Interviewer: The target is a MarR family transcriptional regulator from Actinomycetes, and the binder is a 73-residue minibinder.

Target: MDVSASPAAGRDEQAVGQFVESLARLMAEWGFPRMSARVLLTLMSSDEDGLTAADLADRLNVSPPAISGAVRYLVQVGLIERRPVPGSRRDLYRIRDNAWYTSSATVGGVYQALADLSAEGVRALGGSDSPAGARIAEMHDFFNFVQEEIAGILNRWQQTNTSPERSPSRSASTTQNS

Starting design: PLTERELAKLYFESFQFAVTLAIVGASAVRRYGASASPRTRRHVRMAFRLAELFRRRARELNREYERRFLGPQ

Backbone model:
């Protein structure tokens, strides 16, 4: 029997709580529903493989109805998933794998489609020499700029994730545990 | 009138666009810096302007969603 398993040192629960509330406030300033942001970040900050609604209500010191709406929103938008607890009427809520990647890839795909359609539009307008053709060409250039930047970010991220080497420096700011 | 599901999705899409466009702009600033061409600088400014437009829209939709479906927080 291993008697020397070290606990995960370094968790400061007061600082974790302050992080959750501070980042939730920032997300709310960007328009994310505040309670849903608090729930999401509590799940992301947990070392457990999911939390029940009662766990969330207790940790956030809020009523169960407040949690119910928040988790419903997060499930609908695909950021968390609901998992049944065997032998119980309760569900566990946990972060979906790669949720942030899926979000960025979705936006990238929209801009790719906009770039493709605007390119067809330039051709339909007879090229970019006319005022209308020039306007649509400029729009295409912007859509393509966006989708190329997103693709580049995602590609660099994927290359970091598949590499066995890990860099602790700031030059590897997208490094994740894997 | 939008259903709860439709409003939630419209809000989340607006939020995703806002954050993604802000990230695109910030990434390009870091990669190109003061050496960015006039075209690249124009694209970066447009990305930040659209990010702000989507951010404002997401906040409006969030307030409507919270008012209609989440009750007092």
């Amino acid at each position: 029997m291993d008697v020397s398993a070290s606990p995960a040192a370094g968790r400061d629960e007061q600082a974790v709580g302050q992080f959750v509330e501070s980042l939730a406030r920032l997300m709310a300033e960007w328009g994310f529903p505040r309670m849903s942001a608090r729930v999401l970040l509590t799940l992301m900050s947990s070392d457990e493989d999911g939390l029940t609604a009662a766990d969330l209500a207790d940790r956030l010191n809020v009523s169960p109805p407040a949690i119910s709406g928040a988790v419903r929103y997060l499930v609908q938008v695909g950021l968390i998933e609901r998992r049944p607890v065997p032998g119980s009427r309760r569900d566990l809520y946990r972060i979906r794998d790669n949720a942030w990647y899926t979000s960025s890839a979705t936006v990238g795909g929209v801009y790719q489609a906009l770039a493709d359609l605007s390119a067809e539009g330039v051709r339909a307008l007879g090229g970019s020499d006319s005022p209308a053709g020039a306007r649509i060409a400029e729009m295409h250039d912007f859509f393509n700029f966006v989708q190329e930047e997103i693709a580049g970010i995602l590609n660099r991220w994927q290359q970091t994730n598949t590499s066995p080497e890990r860099s602790p420096s700031r030059s590897a700011s997208t490094t994740q545990n894997s | 009138p939008l259903t709860e599901r439709e409003l939630a999705k419209l809000y989340f899409e607006s939020f995703q666009f806002a954050v993604t466009l802000a990230i695109v702009g910030a990434s390009a600033v870091r990669r190109y810096g003061a050496s960015a061409s006039p075209r690249t600088r124009r694209h970066v400014r447009m990305a930040f302007r659209l990010a702000e437009l989507f951010r404002r829209r997401a906040r409006e939709l969030n307030r409507e969603y919270e008012r209609r479906f989440l009750g007092p927080q």

How does the binder sit?

Designer: Structures and binding effects alike are evaluated in silico, not measured. The binder uses two helices. Along the first, Tyr11, Phe12 and Phe15 meet the target's loop around Phe32, while Phe17, Thr20, Leu21 and Val24 cover a largely hydrophobic surface including target Val107, Val146 and Ile150. The second rests against target Phe142 and reaches the backbone around target Gly31.

Interviewer: What happens in the first round, with p.Ala18Gln?

Designer: It ranks about level with the start, which remains the running best. Both side chains lie against target Trp30, so the longer, polar glutamine seems to fit without adding anything useful.

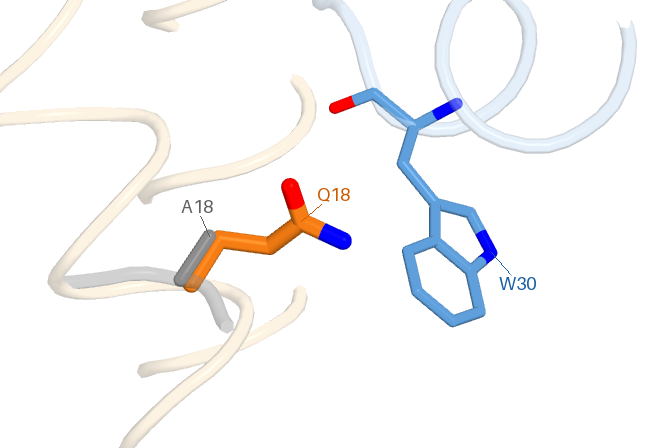
The p.Ala18Gln site with target Trp30, showing the old side chain in gray, the new in orange and target residues in blue. In every panel, a dashed line is a polar contact in that particular model; the text goes by what most predictions agree on, which may be fewer bonds.

Interviewer: And p.Pro1Gly?

Designer: Computed binding is essentially unchanged, so proline stays. Neither residue makes a lasting contact with the target from this end of the chain.

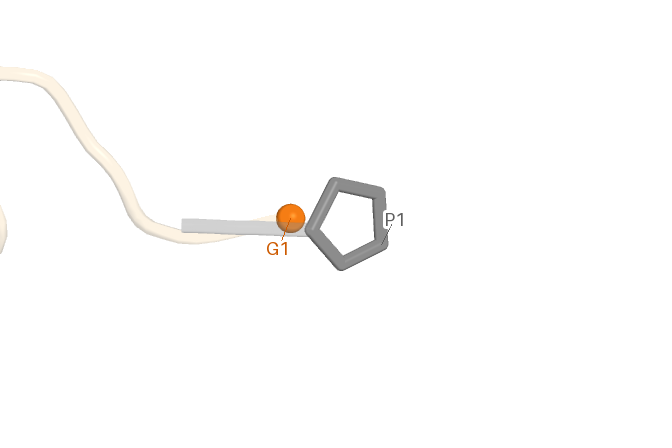
The p.Pro1Gly site, with no target residue near enough to draw.

Interviewer: What about p.His43Tyr/p.Met46Phe?

Designer: The pair ranks about the same and is dropped. Tyrosine keeps histidine's contacts with target Asp141, Phe142 and Phe145 and adds a hydrogen bond to target Glu138. Phenylalanine, like methionine, meets target Phe142. Binder Val24 loses target Phe145, however, so gains and losses may cancel.

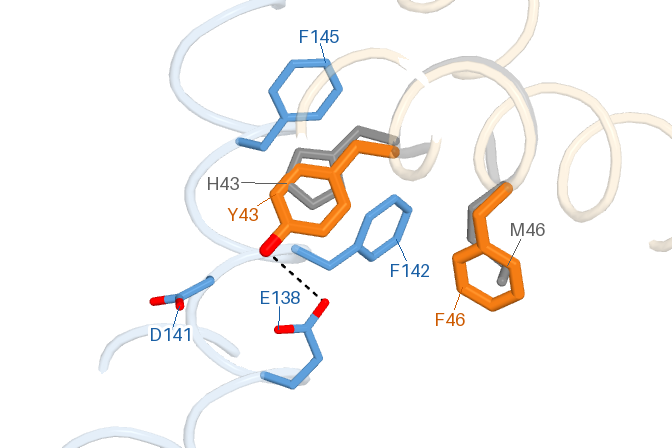
The p.His43Tyr/p.Met46Phe sites with target Glu138, Asp141, Phe142 and Phe145.

Interviewer: How does p.Phe17Ala/p.Ala22Glu/p.Ser27Ile fare?

Designer: It underperforms in silico and is discarded. Originally, binder Phe17 covers target Val107, Val110 and Tyr111, Ala22 meets target Trp30, and Ser27 meets target Ile153. The variant has no reliable placement. Removing a ring or putting charge against tryptophan could hurt, but the effects cannot be separated.

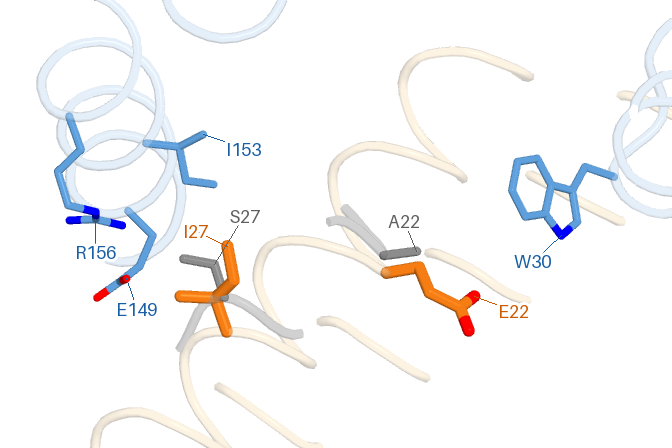
The p.Ala22Glu/p.Ser27Ile sites with target Trp30, Glu149, Ile153 and Arg156.

Interviewer: And p.Val24Leu/p.Ala51Val/p.Gln73Phe?

Designer: Computed binding goes down sharply, so the start stands. Binder Val24 nestles among target Phe145, Val146, Glu149 and Ile150, whereas Ala51 and Gln73 have little or no target contact. Leucine might crowd that niche, although with several replacements and an uncertain complex, that is only a guess.

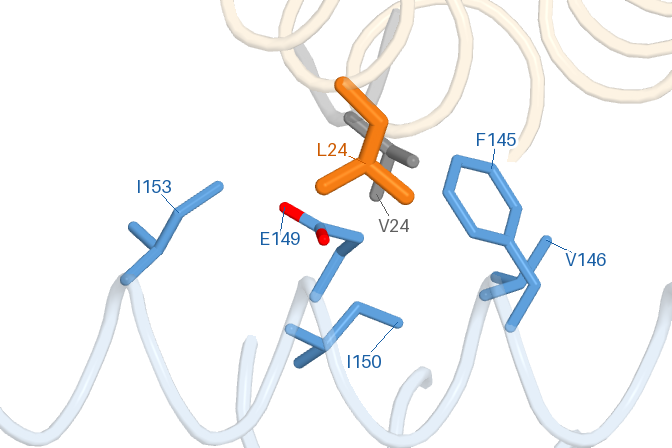
The p.Val24Leu site with target Phe145, Val146, Glu149, Ile150 and Ile153.

Interviewer: What does p.Glu66Tyr do?

Designer: The ranking hardly moves, and glutamate stays. Its hydrogen bond to the backbone of target Arg34 gives way to a ring against target Pro33, apparently an even trade.

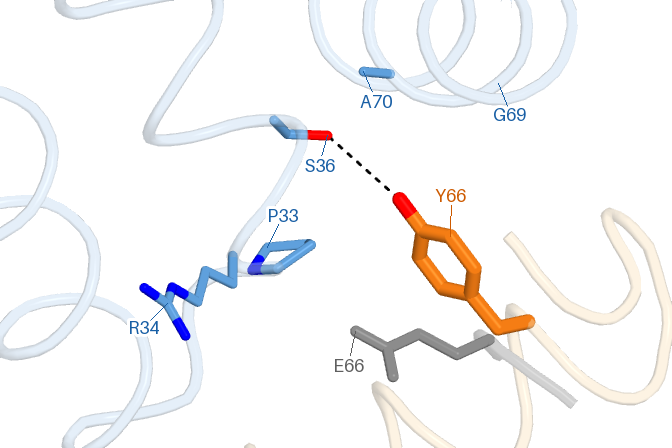
The p.Glu66Tyr site with target residues including Pro33 and Arg34.

Interviewer: Next comes p.Phe12His/p.Thr20Ser/p.Pro72Ile.

Designer: That ties with the running best and is not kept. Histidine retains target Val77 but loses Phe32 and Leu79, and serine retains target Val107 but loses Ile150. Binder position 72 stays off the interface. The contacts don't explain why these losses are tolerated.

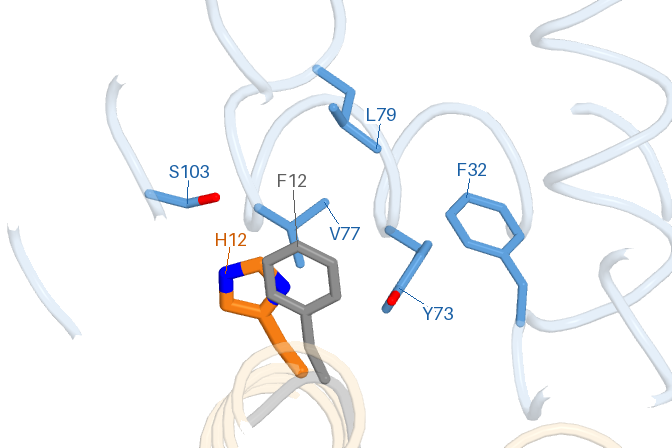
The p.Phe12His site with target residues including Phe32, Val77 and Leu79.

Interviewer: And p.Phe12Leu/p.Leu50Tyr?

Designer: This one ranks lower and is set aside. Binder Phe12 sits against target Phe32, Val77 and Leu79, and Leu50 against target Phe142, but the variant cannot be placed confidently. The first site may prefer a flat ring, or the second may lack room for one.

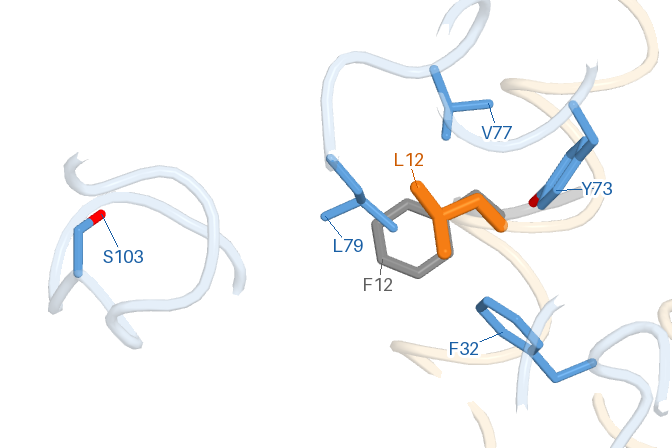
The p.Phe12Leu site with target residues including Phe32, Val77 and Leu79.

Interviewer: What comes of p.Glu4Val/p.Ala18Val/p.Ala51Glu?

Designer: Computed binding goes down, leaving the start in place. Valine cannot make binder Glu4's salt bridge with target Arg72, and its branched shape suits a helix less well than the Ala18 beside target Trp30. Binder Ala51 has no steady partner. Without a dependable modelled arrangement, any of these replacements could be responsible.

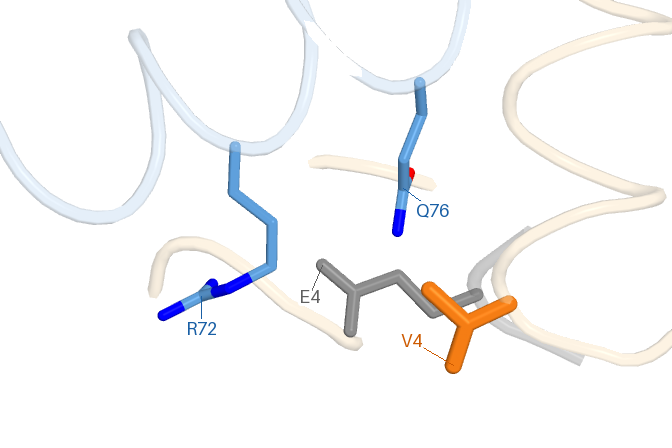
The p.Glu4Val site with target Arg72 and Gln76.

Interviewer: How about p.Phe12Tyr/p.Asn62Thr?

Designer: The pair outperforms the start in silico and becomes the running best. Tyrosine preserves the ring's contacts with target Phe32, Val77 and Leu79. Where asparagine simply rested on target Gly31, threonine hydrogen-bonds to its backbone and touches target Pro33. Binder Phe69 also gains a backbone hydrogen bond with target Arg72. Adding polar anchors while keeping hydrophobic cover plausibly helps, though neither replacement earns sole credit.

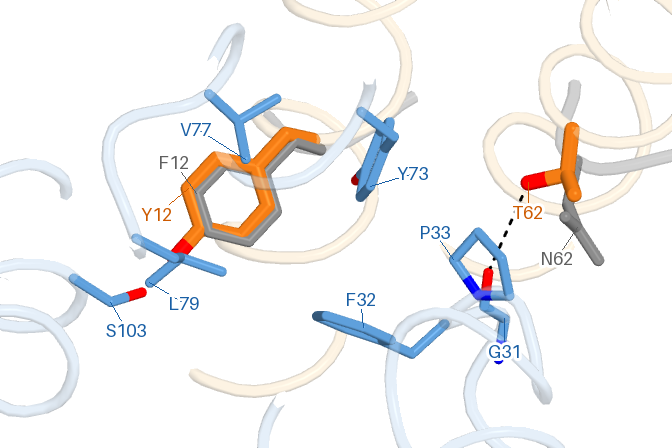
The p.Phe12Tyr/p.Asn62Thr sites with target residues including Gly31, Phe32, Pro33, Val77 and Leu79.

Interviewer: From there, what does p.Phe17Leu do?

Designer: It ranks lower, so phenylalanine stays. The ring spans target Val107, Val110 and Tyr111, while leucine only grazes Val107 and Tyr111. In this design, the smaller side chain seems to leave that hydrophobic patch poorly covered.

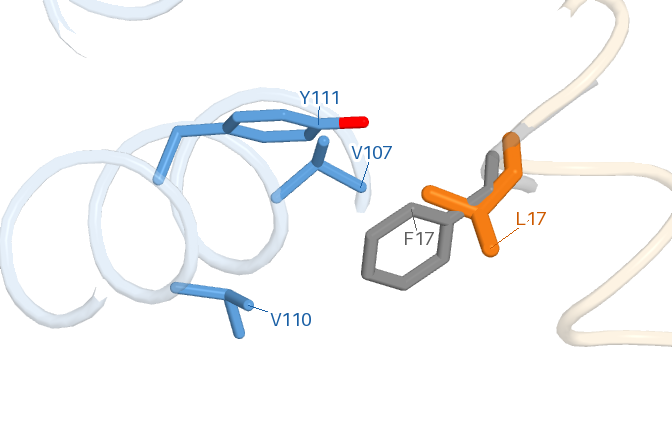
The p.Phe17Leu site with target Val107, Val110 and Tyr111.

Interviewer: And p.Glu13Thr/p.Arg39Lys/p.Val44Ile?

Designer: Computed binding goes up, and all three join the running best. Lysine keeps arginine's salt bridge to target Asp141 and also packs against it. Binder position 13 still has no steady partner, and position 44 still just brushes target Phe145. Elsewhere, contacts form with target Phe32, Pro33 and Gln76, while some with Phe142 and Phe145 disappear. A subtle reseating may explain the gain.

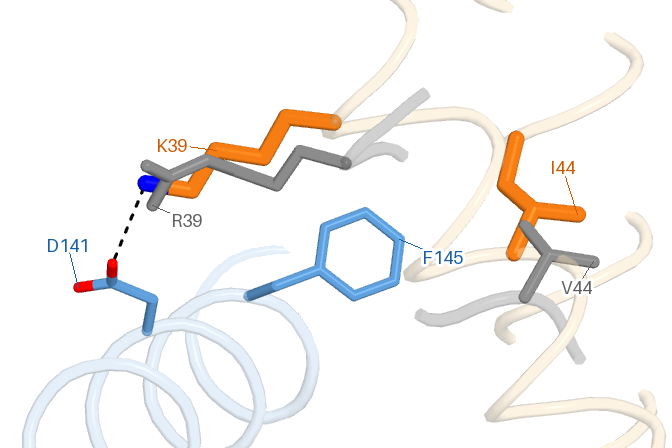
The p.Arg39Lys/p.Val44Ile sites with target Asp141 and Phe145.

Interviewer: What about p.Tyr11Ser?

Designer: It ranks higher and is carried forward. Binder Tyr11 lies against the target's loop in the starting design, but has no steady contact in the running best going into this round. Serine only skims target Gly31 and Tyr73. Meanwhile binder Phe15 gains target Met27, Ala58 gains target Gly31, and Arg5 forms a backbone hydrogen bond with target Gln76, though some other contacts lapse. Removing an idle, bulky ring may let its neighbors settle closer.

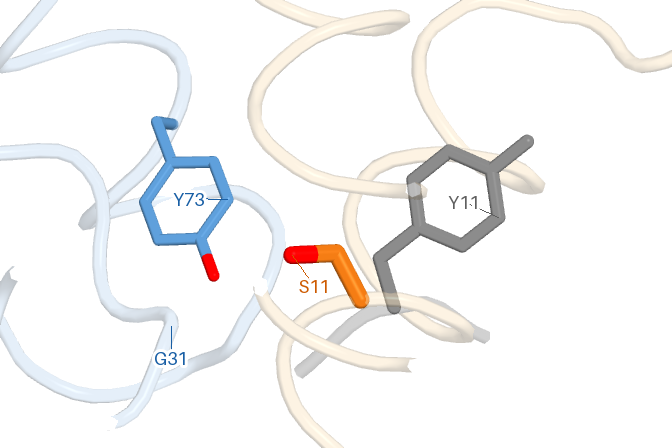
The p.Tyr11Ser site with target Gly31 and Tyr73.

Interviewer: How does p.Arg5Glu/p.Phe17Leu/p.Thr20Ser compare?

Designer: It ranks about even and is not adopted. Glutamate rests on target Gln76 without the backbone hydrogen bond, leucine only brushes target Tyr111, and serine scarcely reaches target Val107. The same leucine underperforms in silico as a lone replacement, so its cost may depend on the surrounding sequence. These thinner contacts don't account for the tie.

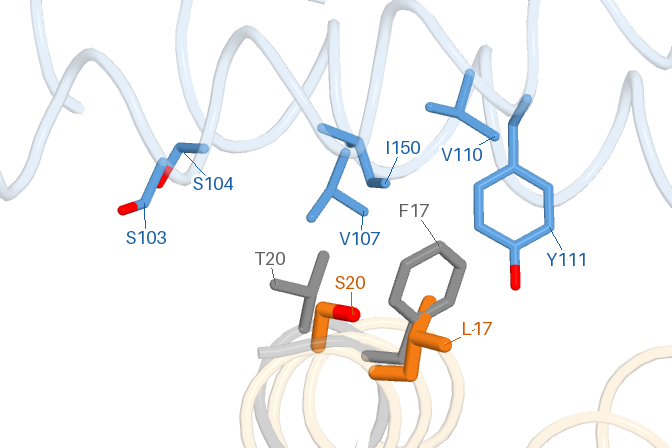
The p.Phe17Leu/p.Thr20Ser sites with target residues including Val107, Val110, Tyr111 and Ile150.

Interviewer: And p.Thr20Ser/p.Ser35Gly/p.Ala51Ser?

Designer: Computed binding holds steady, and the running best stays. Serine at binder position 20 again keeps target Val107 and loses Ile150, suggesting that threonine's methyl group is dispensable. Position 35 remains away from the target, and position 51 only grazes target Trp30 either way.

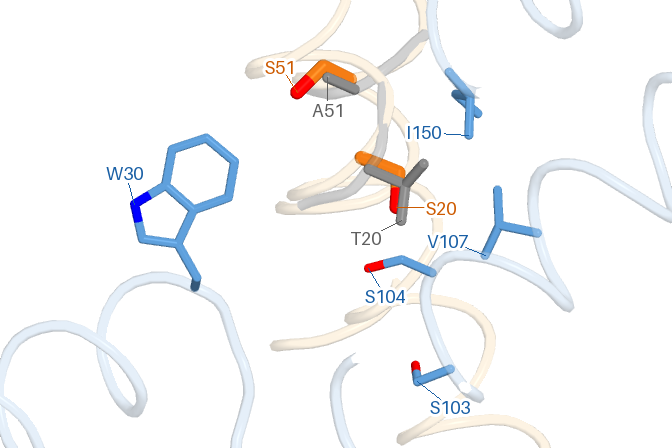
The p.Thr20Ser/p.Ala51Ser sites with target residues including Trp30, Val107 and Ile150.

Interviewer: What happens with p.Gln16Leu?

Designer: It ranks much the same, so glutamine remains. Leucine still lies against target Ser103 but cannot hydrogen-bond to it, which suggests that bond adds little or that nonpolar contact compensates.

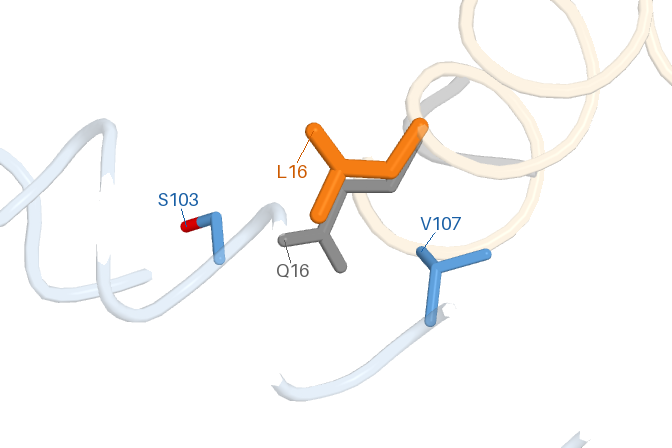
The p.Gln16Leu site with target Ser103 and Val107.

Interviewer: Which design is best overall?

Designer: The one carrying p.Tyr11Ser/p.Phe12Tyr/p.Glu13Thr/p.Arg39Lys/p.Val44Ile/p.Asn62Thr. It ranks far higher than the start, and its interface is predicted with confidence.

Final design: PLTERELAKLSYTSFQFAVTLAIVGASAVRRYGASASPKTRRHIRMAFRLAELFRRRARELTREYERRFLGPQ

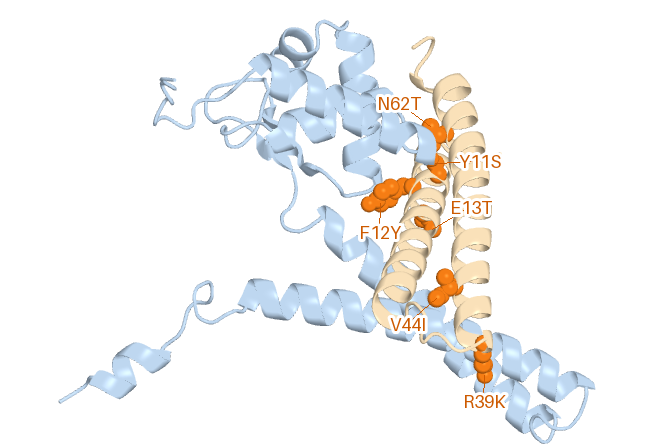
The whole final complex, with the target in pale blue, the binder in pale orange and side chains that differ from the start as orange spheres.

Interviewer: So what does this target want from a binder?

Designer: The predictions favor hydrophobic cover with polar anchors around it. That means aromatic binder residues at 12 and 15 against target Phe32, with Tyr12 also hydrogen-bonding to target Ser103, and preferably phenylalanine at 17 over target Val107, Val110 and Tyr111. Compact residues at 18 and 22 line target Trp30, Val24 fits beside target Val146 and Ile150, and Met46 and Leu50 cover target Phe142.

Around these, the favored design pairs binder Glu4 with target Arg72, Arg31 with target Glu149, and Lys39 with target Asp141, while Thr62 bonds to the backbone of target Gly31. At binder position 11, small serine is preferred to tyrosine.

The predictions argue for caution in shrinking binder Phe17. More tentatively, since these replacements come only in combinations, they disfavor extra bulk at 24 or 50, charge at 22, and losing the ring at 12 or the acid at 4.